Q: How does a binder cover exposed hydrophobic side chains when lysines and glutamates crowd around them? That is the problem at this mostly helical site on an ABM domain-containing protein from an Acidimicrobiaceae bacterium.

The target is: MTKKIRFWAEYDVKPGCIDQLREVVQQQSRWAEDGEPGSLAMNWYLSPDGSRLYTFATEEDMDATWFHSKRWSENPFAEPFGELVETRRMCMYGPIDDKYKELMSKAGIEIEYFEWLTGFDRQTN

The starting 64-residue minibinder is: SSEKIARILARLAFSLMFKYFDDDDDDDDDSEEIKSEIKAVVRLLLEVTGDGSKIAKSILNFLN

The predicted pose of the binder on its target:
Amino acid sequence: MTKKIRFWAEYDVKPGCIDQLREVVQQQSRWAEDGEPGSLAMNWYLSPDGSRLYTFATEEDMDATWFHSKRWSENPFAEPFGELVETRRMCMYGPIDDKYKELMSKAGIEIEYFEWLTGFDRQTN
Amino acid sequence: SSEKIARILARLAFSLMFKYFDDDDDDDDDSEEIKSEIKAVVRLLLEVTGDGSKIAKSILNFLN
Repeated sequence: MTKKIRFWAEYDVKPGCIDQLREVVQQQSRWAEDGEPGSLAMNWYLSPDGSRLYTFATEEDMDATWFHSKRWSENPFAEPFGELVETRRMCMYGPIDDKYKELMSKAGIEIEYFEWLTGFDRQTN
Repeated sequence: SSEKIARILARLAFSLMFKYFDDDDDDDDDSEEIKSEIKAVVRLLLEVTGDGSKIAKSILNFLN
């Protein structure tokens, strides 16, 4: 069983915003990379026509997940990002603790949670 | 714009909710002060959105 927590989100992108979106997403990705050592990966993907944005991220464990989430509530790029997208779906994968789920539920944040079944993470140099 | 204000208020409400759920918090005066601050923020969020914030409604229902 892995301790890693994965996060997936889907966004609709407002028309005509692709260049601005690329800049803002790059800024917040860098902000996470610079300040969140437990966030092992954060990657963003666009549909070919630029109308859909996806993110897939990996936290090393639940402590890193709490750190990232708390820090992200103070993300300085949240406002410019929010002007460009609408959130469609959020998913979390792994052993997410009940207190975290309770916070999200009580805050009205809809997340689909999935338990780890099987798998591996290959170690890289 | 009211959409911008709503996003700011929602984010502030989130930040306060994390403080309320922080493992370091006690169940004393600090918790009641944070709870009161959250209620004020989410009531303003409801006013700005014309009762259209699912986040604000959910938080108020939880806090009473």

A: Every structure and effect here is a computed prediction, not a measurement. Binder helix 1 lays F14, M17, F18 and F21 on the target, with charged residues on either side, while helix 3 meets the target's stretch from S105 to E110. Each mutant is made from the template, the best design so far.

Q: What does R11→E + F21→L + I59→G in the binder do to complex formation?

A: It is predicted to be strongly disfavoured, with no reliable placement of the binder. In the template, R11 touches target S73 and A78, F21 covers target L103 and its neighbours, and I59 rests on target A107. Charge reversal and lost packing could both contribute.

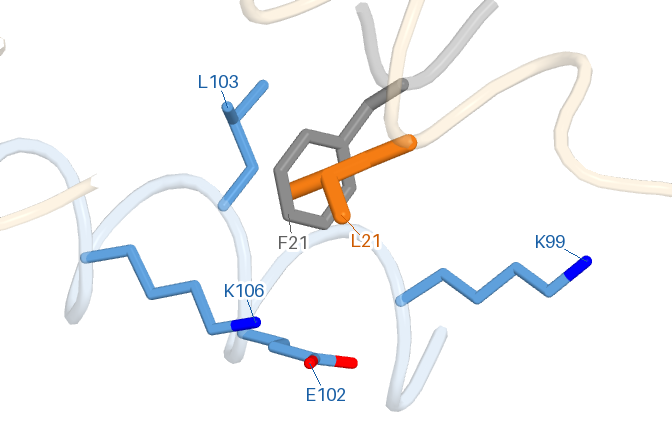
F21→L is shown by target K99, E102, L103 and K106, with the old side chain gray, the new one orange and target residues blue. Here and below, any dashes link polar atoms that lie close in one sampled model; the text follows the consensus of the predictions, so the two can differ.

Q: Does M17→F impair binding?

A: Yes, severely in the prediction, and the bound arrangement becomes uncertain. Methionine lies against target K106 and A107, where a rigid ring may not fit.

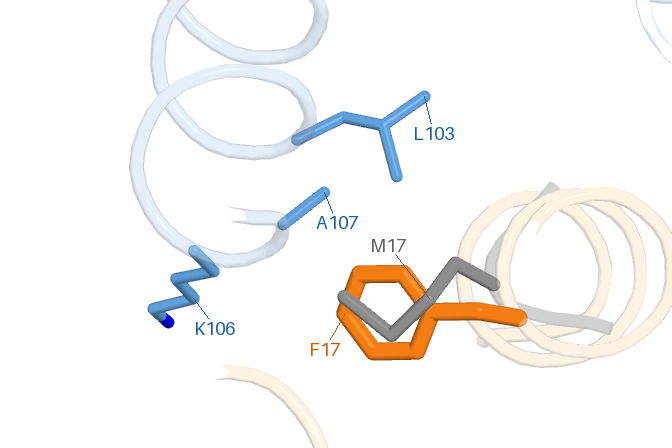
M17→F is shown by target L103, K106 and A107.

Q: Does F62→Y make a weaker binder?

A: No, predicted binding is about the same, and the template stays. Either ring leans on target K106, so the hydroxyl seems to add little.

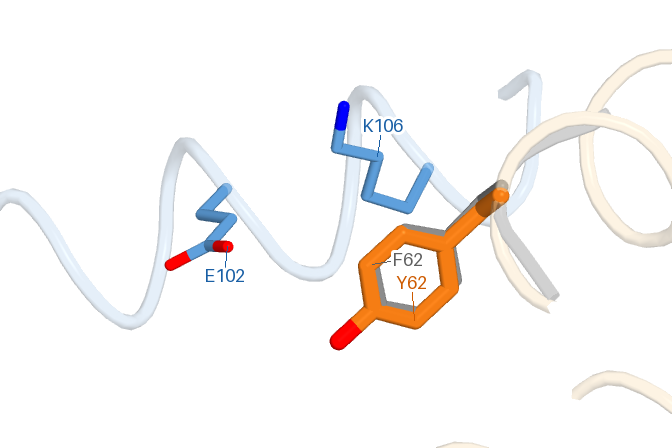
F62→Y is shown by target E102 and K106.

Q: What is the outlook for the complex with I59→Y?

A: Its formation is predicted to be disfavoured. Tyrosine still touches target A107, but the backbone hydrogen bond to target K106 disappears, while binder S15 gains a bond to target E74. The larger ring may shift how the binder sits.

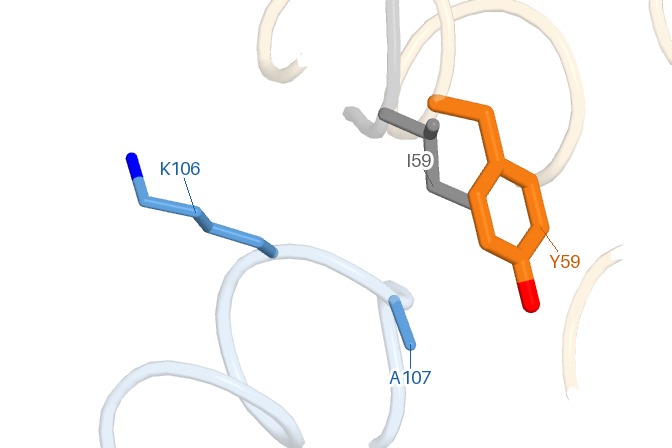
I59→Y is shown by target K106 and A107.

Q: Does I55→F + S58→Y + F62→Y harm binding?

A: Yes, predicted binding suffers greatly, and no dependable complex emerges. F62→Y was tolerated alone, which points to the other two. I55 touches target I109, and little S58 hydrogen-bonds to the backbone of target S105, K106 and G108, where a ring probably lacks room.

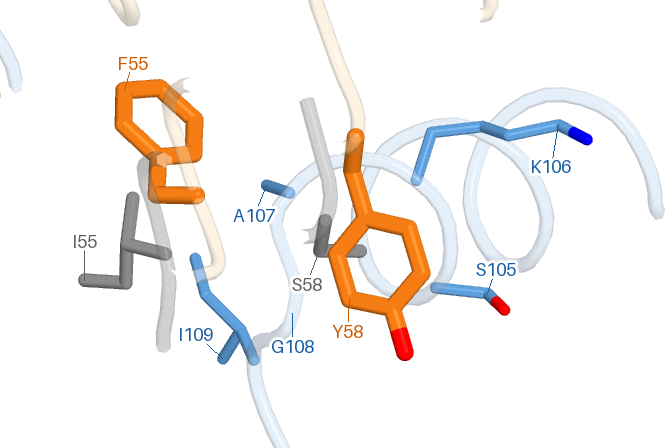
S58→Y and I55→F are shown by target S105, K106, A107, G108 and I109.

Q: Is the binder weaker with R7→L + D22→N + I55→W?

A: Yes, it is predicted to be far weaker, with its position unresolved. The mutant removes the charges that pair R7 with target E79 and E83, and D22 with target K70. It also adds bulk beside target I109, so the causes cannot be separated.

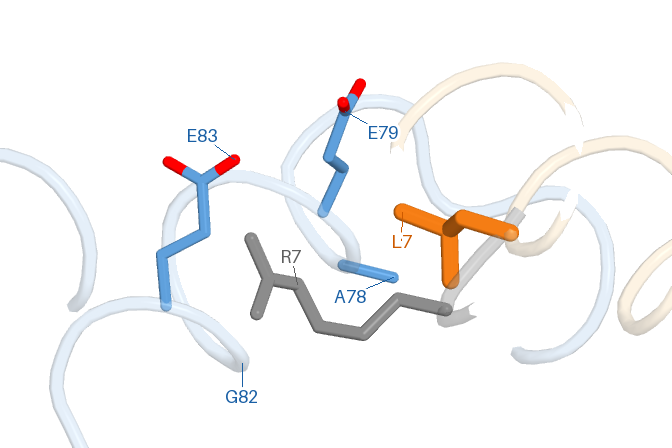
R7→L is shown by target A78, E79, G82 and E83.

Q: How does complex formation fare with F21→Y + I55→Y + S58→W?

A: It is computed to be heavily disfavoured, leaving no trustworthy structure. Position 21 gains a hydroxyl near target L103, position 55 grows beside target I109, and position 58 loses its hydrogen-bonding hydroxyl. Crowding is a plausible reason.

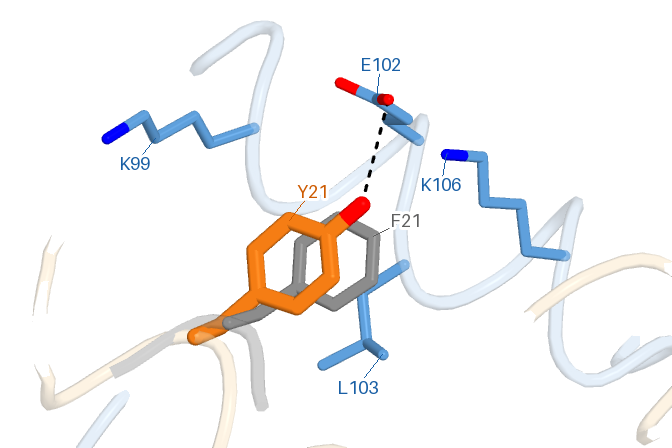
F21→Y is shown by target K99, E102, L103 and K106.

Q: Does F21→K alone impair binding?

A: Yes, expected binding drops sharply, and the binder finds no clear seat. Phenylalanine lies across target K99, E102, L103 and K106. Lysine probably covers the leucine poorly and brings positive charge between two target lysines.

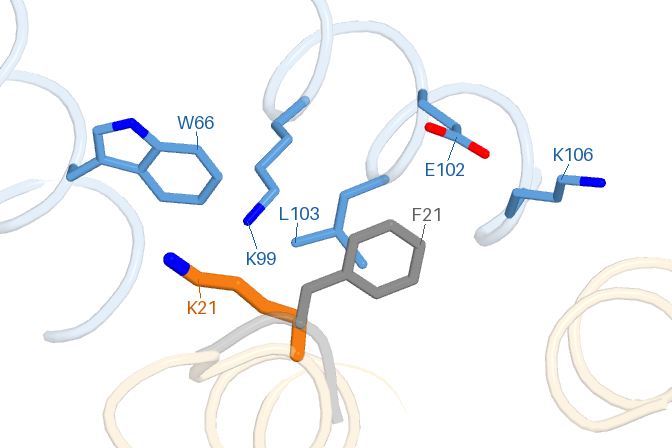
F21→K is shown by target W66, K99, E102, L103 and K106.

Q: Does S58→D weaken the binder?

A: Yes, by a large predicted margin, with no credible bound structure. Serine can donate a hydrogen bond to backbone carbonyls where the target helix ends, around S105 to G108. Charged aspartate cannot, and those oxygens would likely repel it.

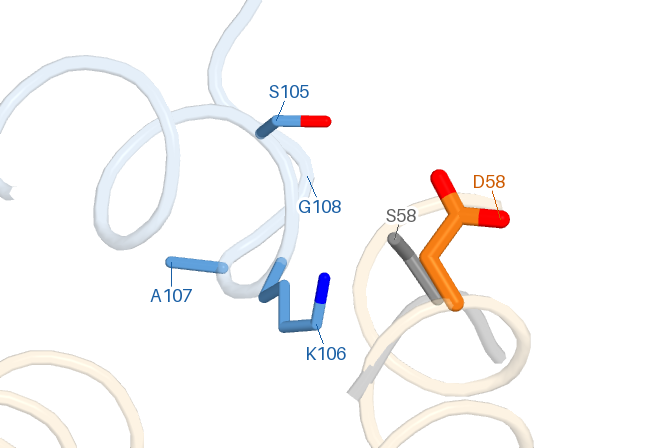
S58→D is shown by target S105, K106, A107 and G108.

Q: What happens to complex formation with I55→M?

A: It is predicted to be strongly favoured, and this mutant becomes the template. Isoleucine sat against target I109, whereas methionine only grazes target A107 and I109, so local contacts do not explain the gain. Elsewhere, binder R7 adds packing against target E79 and binder S15 bonds to target E74, perhaps because the flexible side chain lets the binder settle.

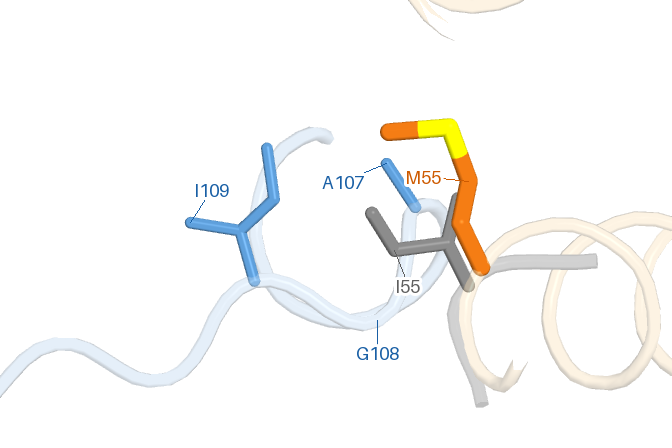
I55→M is shown by target A107, G108 and I109.

Q: With M55 in place, does R7→K impair binding?

A: Yes, modelled binding is impaired. Arginine forms salt bridges with target E79 and E83. Lysine instead bonds to the backbone of target G82 and sits near the like charge of target K14, so positive charge alone seems insufficient.

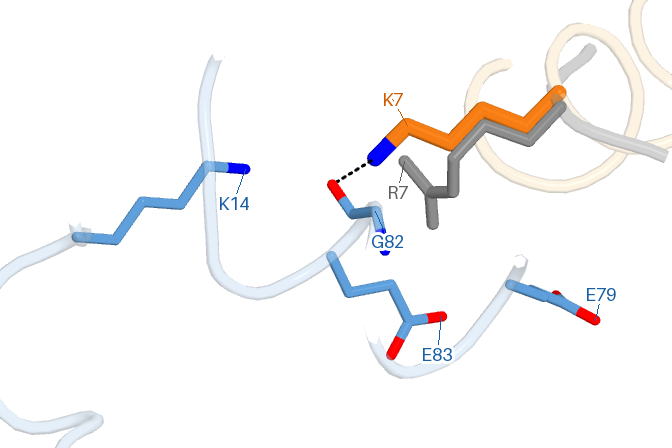
R7→K is shown by target K14, E79, G82 and E83.

Q: Does F62→V give a weaker binder?

A: Yes, a much weaker one by prediction. Valine still touches target K106, but probably covers its long side chain less well than a ring. Other contacts shift too, with binder M17 leaving target A107 for L103.

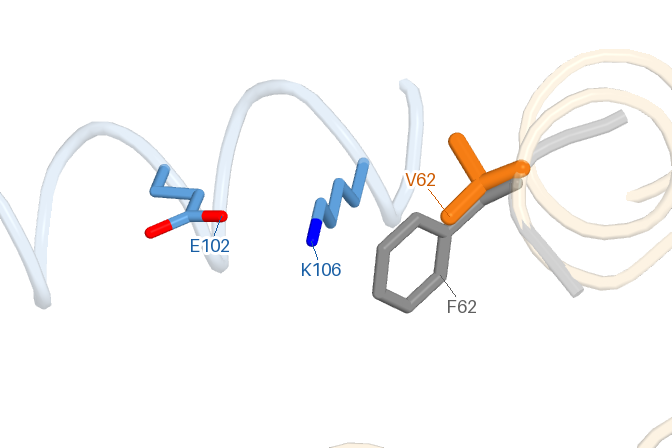
F62→V is shown by target E102 and K106.

Q: What is expected of the complex with K54→R + M55→I + F62→P?

A: Its formation is predicted to be greatly disfavoured, and its geometry is uncertain. K54 only brushes target G108 and E110. Likelier causes are undoing the helpful methionine and replacing the ring on target K106 with helix-breaking proline.

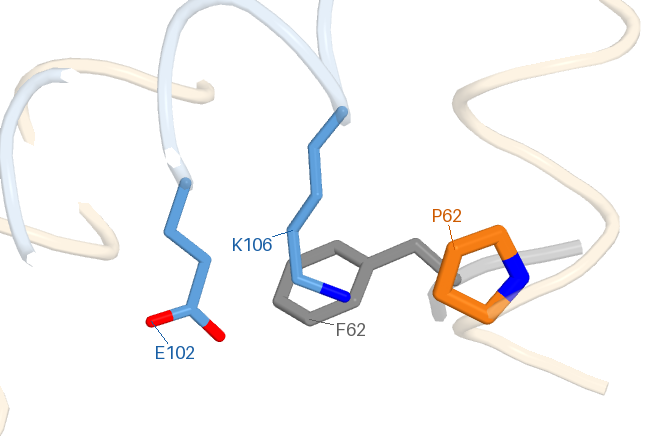
F62→P is shown by target E102 and K106.

Q: Is binding impaired by K4→L + F18→N + I59→H?

A: Yes, badly in the prediction, with no convincing docking. F18 nestles among target W66, S69, K70, S73, L103 and M104, a pocket that small, polar asparagine should fill poorly. The mutations facing target E79 and A107 may also cost something.

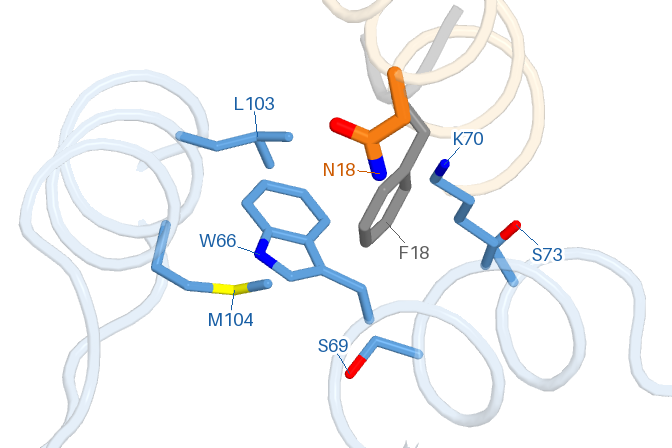
F18→N, laid onto the template's pose, is shown by target W66, S69, K70, S73, L103 and M104.

Q: Does K4→Q + R7→N + F62→E weaken binding?

A: Yes, computed binding is far weaker. Q4 touches target E83 rather than E79, and N7 only skims the glutamates that arginine paired with. E62 stays on target K106 without forming a salt bridge. A new bridge from binder E3 to target K14 apparently cannot compensate.

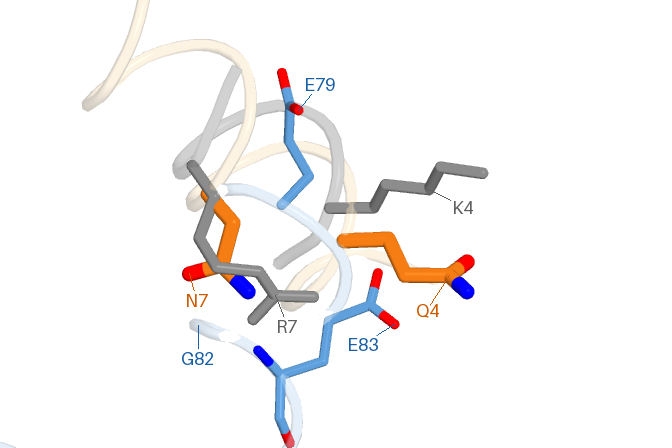
R7→N and K4→Q are shown by target E79, G82 and E83.

Q: How does R11→P + M17→F + K54→R affect complex formation?

A: It is predicted to be strongly disfavoured, with no settled arrangement. M17→F was already damaging alone in the earlier template, and proline may distort helix 1 where R11 meets target S73 and A78.

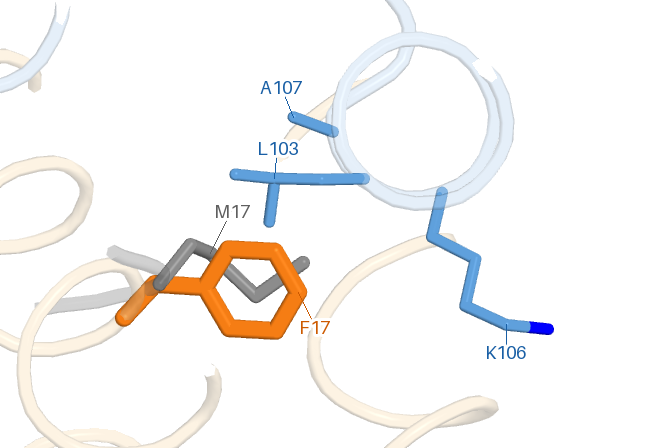
M17→F is shown by target L103, K106 and A107.

Q: Does R11→I + S31→K + E33→K impair binding?

A: No, it improves predicted binding, and all three mutations enter the template. I11 rests on target A78 and E79, where arginine touched S73 and A78, and a compact hydrophobic group may suit that alanine. Binder S15 gains a hydrogen bond to target S73 and binder D23 reaches target K99, though R7 loses its bridge to target E83. The new lysines on helix 2 make no lasting target contact, but an indirect contribution cannot be excluded.

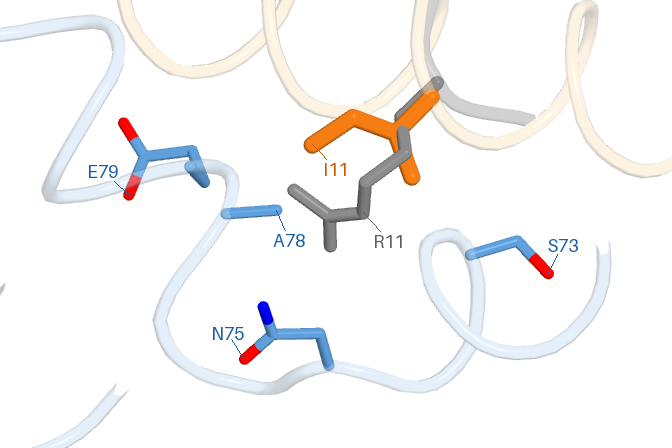
R11→I is shown by target S73, N75, A78 and E79.

Q: Does F14→L + F18→M + F62→E make this binder weaker?

A: Yes, it is predicted to be weaker. L14 keeps target I109 but loses W72 and M104, while M18 loses target W66, Y100 and M104. E62 still touches target K106. Lost aromatic packing is a likely cause, though no mutation is isolated.

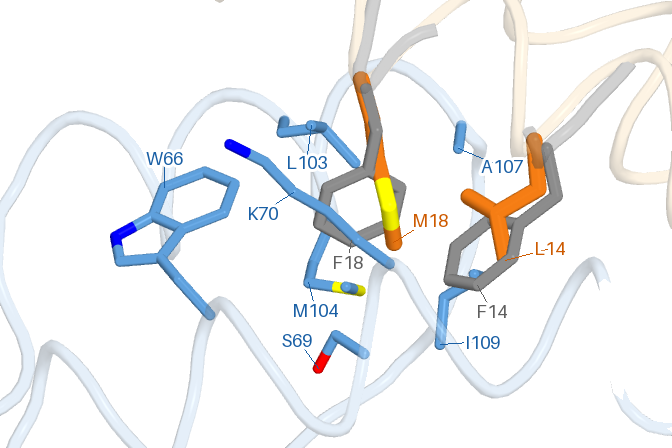
F18→M and F14→L are shown by target W66, S69, K70, L103, M104, A107 and I109.

Q: Which design comes out best overall?

A: The one carrying R11→I + S31→K + E33→K + I55→M. It is predicted to bind far better than the start, with a confidently modelled interface.

Its sequence is: SSEKIARILAILAFSLMFKYFDDDDDDDDDKEKIKSEIKAVVRLLLEVTGDGSKMAKSILNFLN

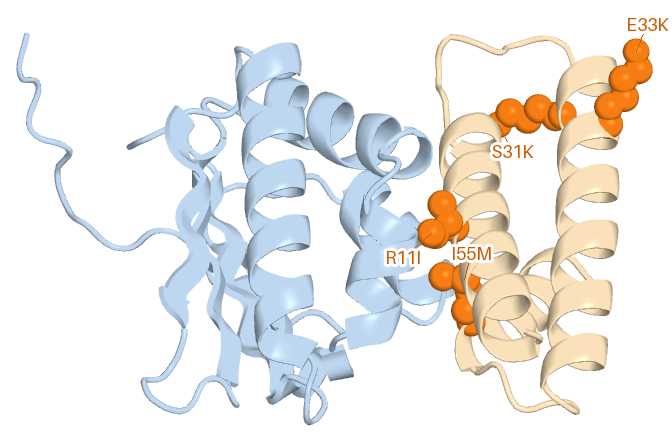
The whole final complex is shown with the target pale blue, the binder pale orange and side chains that differ from the start as orange spheres.

Q: What does this target want from a binder?

A: The predictions favour a hydrophobic centre on helix 1: F14 on target W72 and M104, F18 in the pocket by target W66 and Y100, and flexible M17 and aromatic F21 around target L103. At the edge they prefer arginine at 7, paired with target E79. Isoleucine at 11 appears suitable, though it arrives only with other mutations.

On helix 3 they favour methionine at 55 by target I109, a small hydrogen-bond donor at 58 against the target backbone, isoleucine at 59 on target A107, and an aromatic ring at 62 over target K106. They argue against rings at 17 or 59, lysine at 7 or 21, aspartate at 58 and valine at 62. Less directly, the combined mutants warn against bulk at 58, smaller side chains at 14 and 18, and proline in the contacting helices.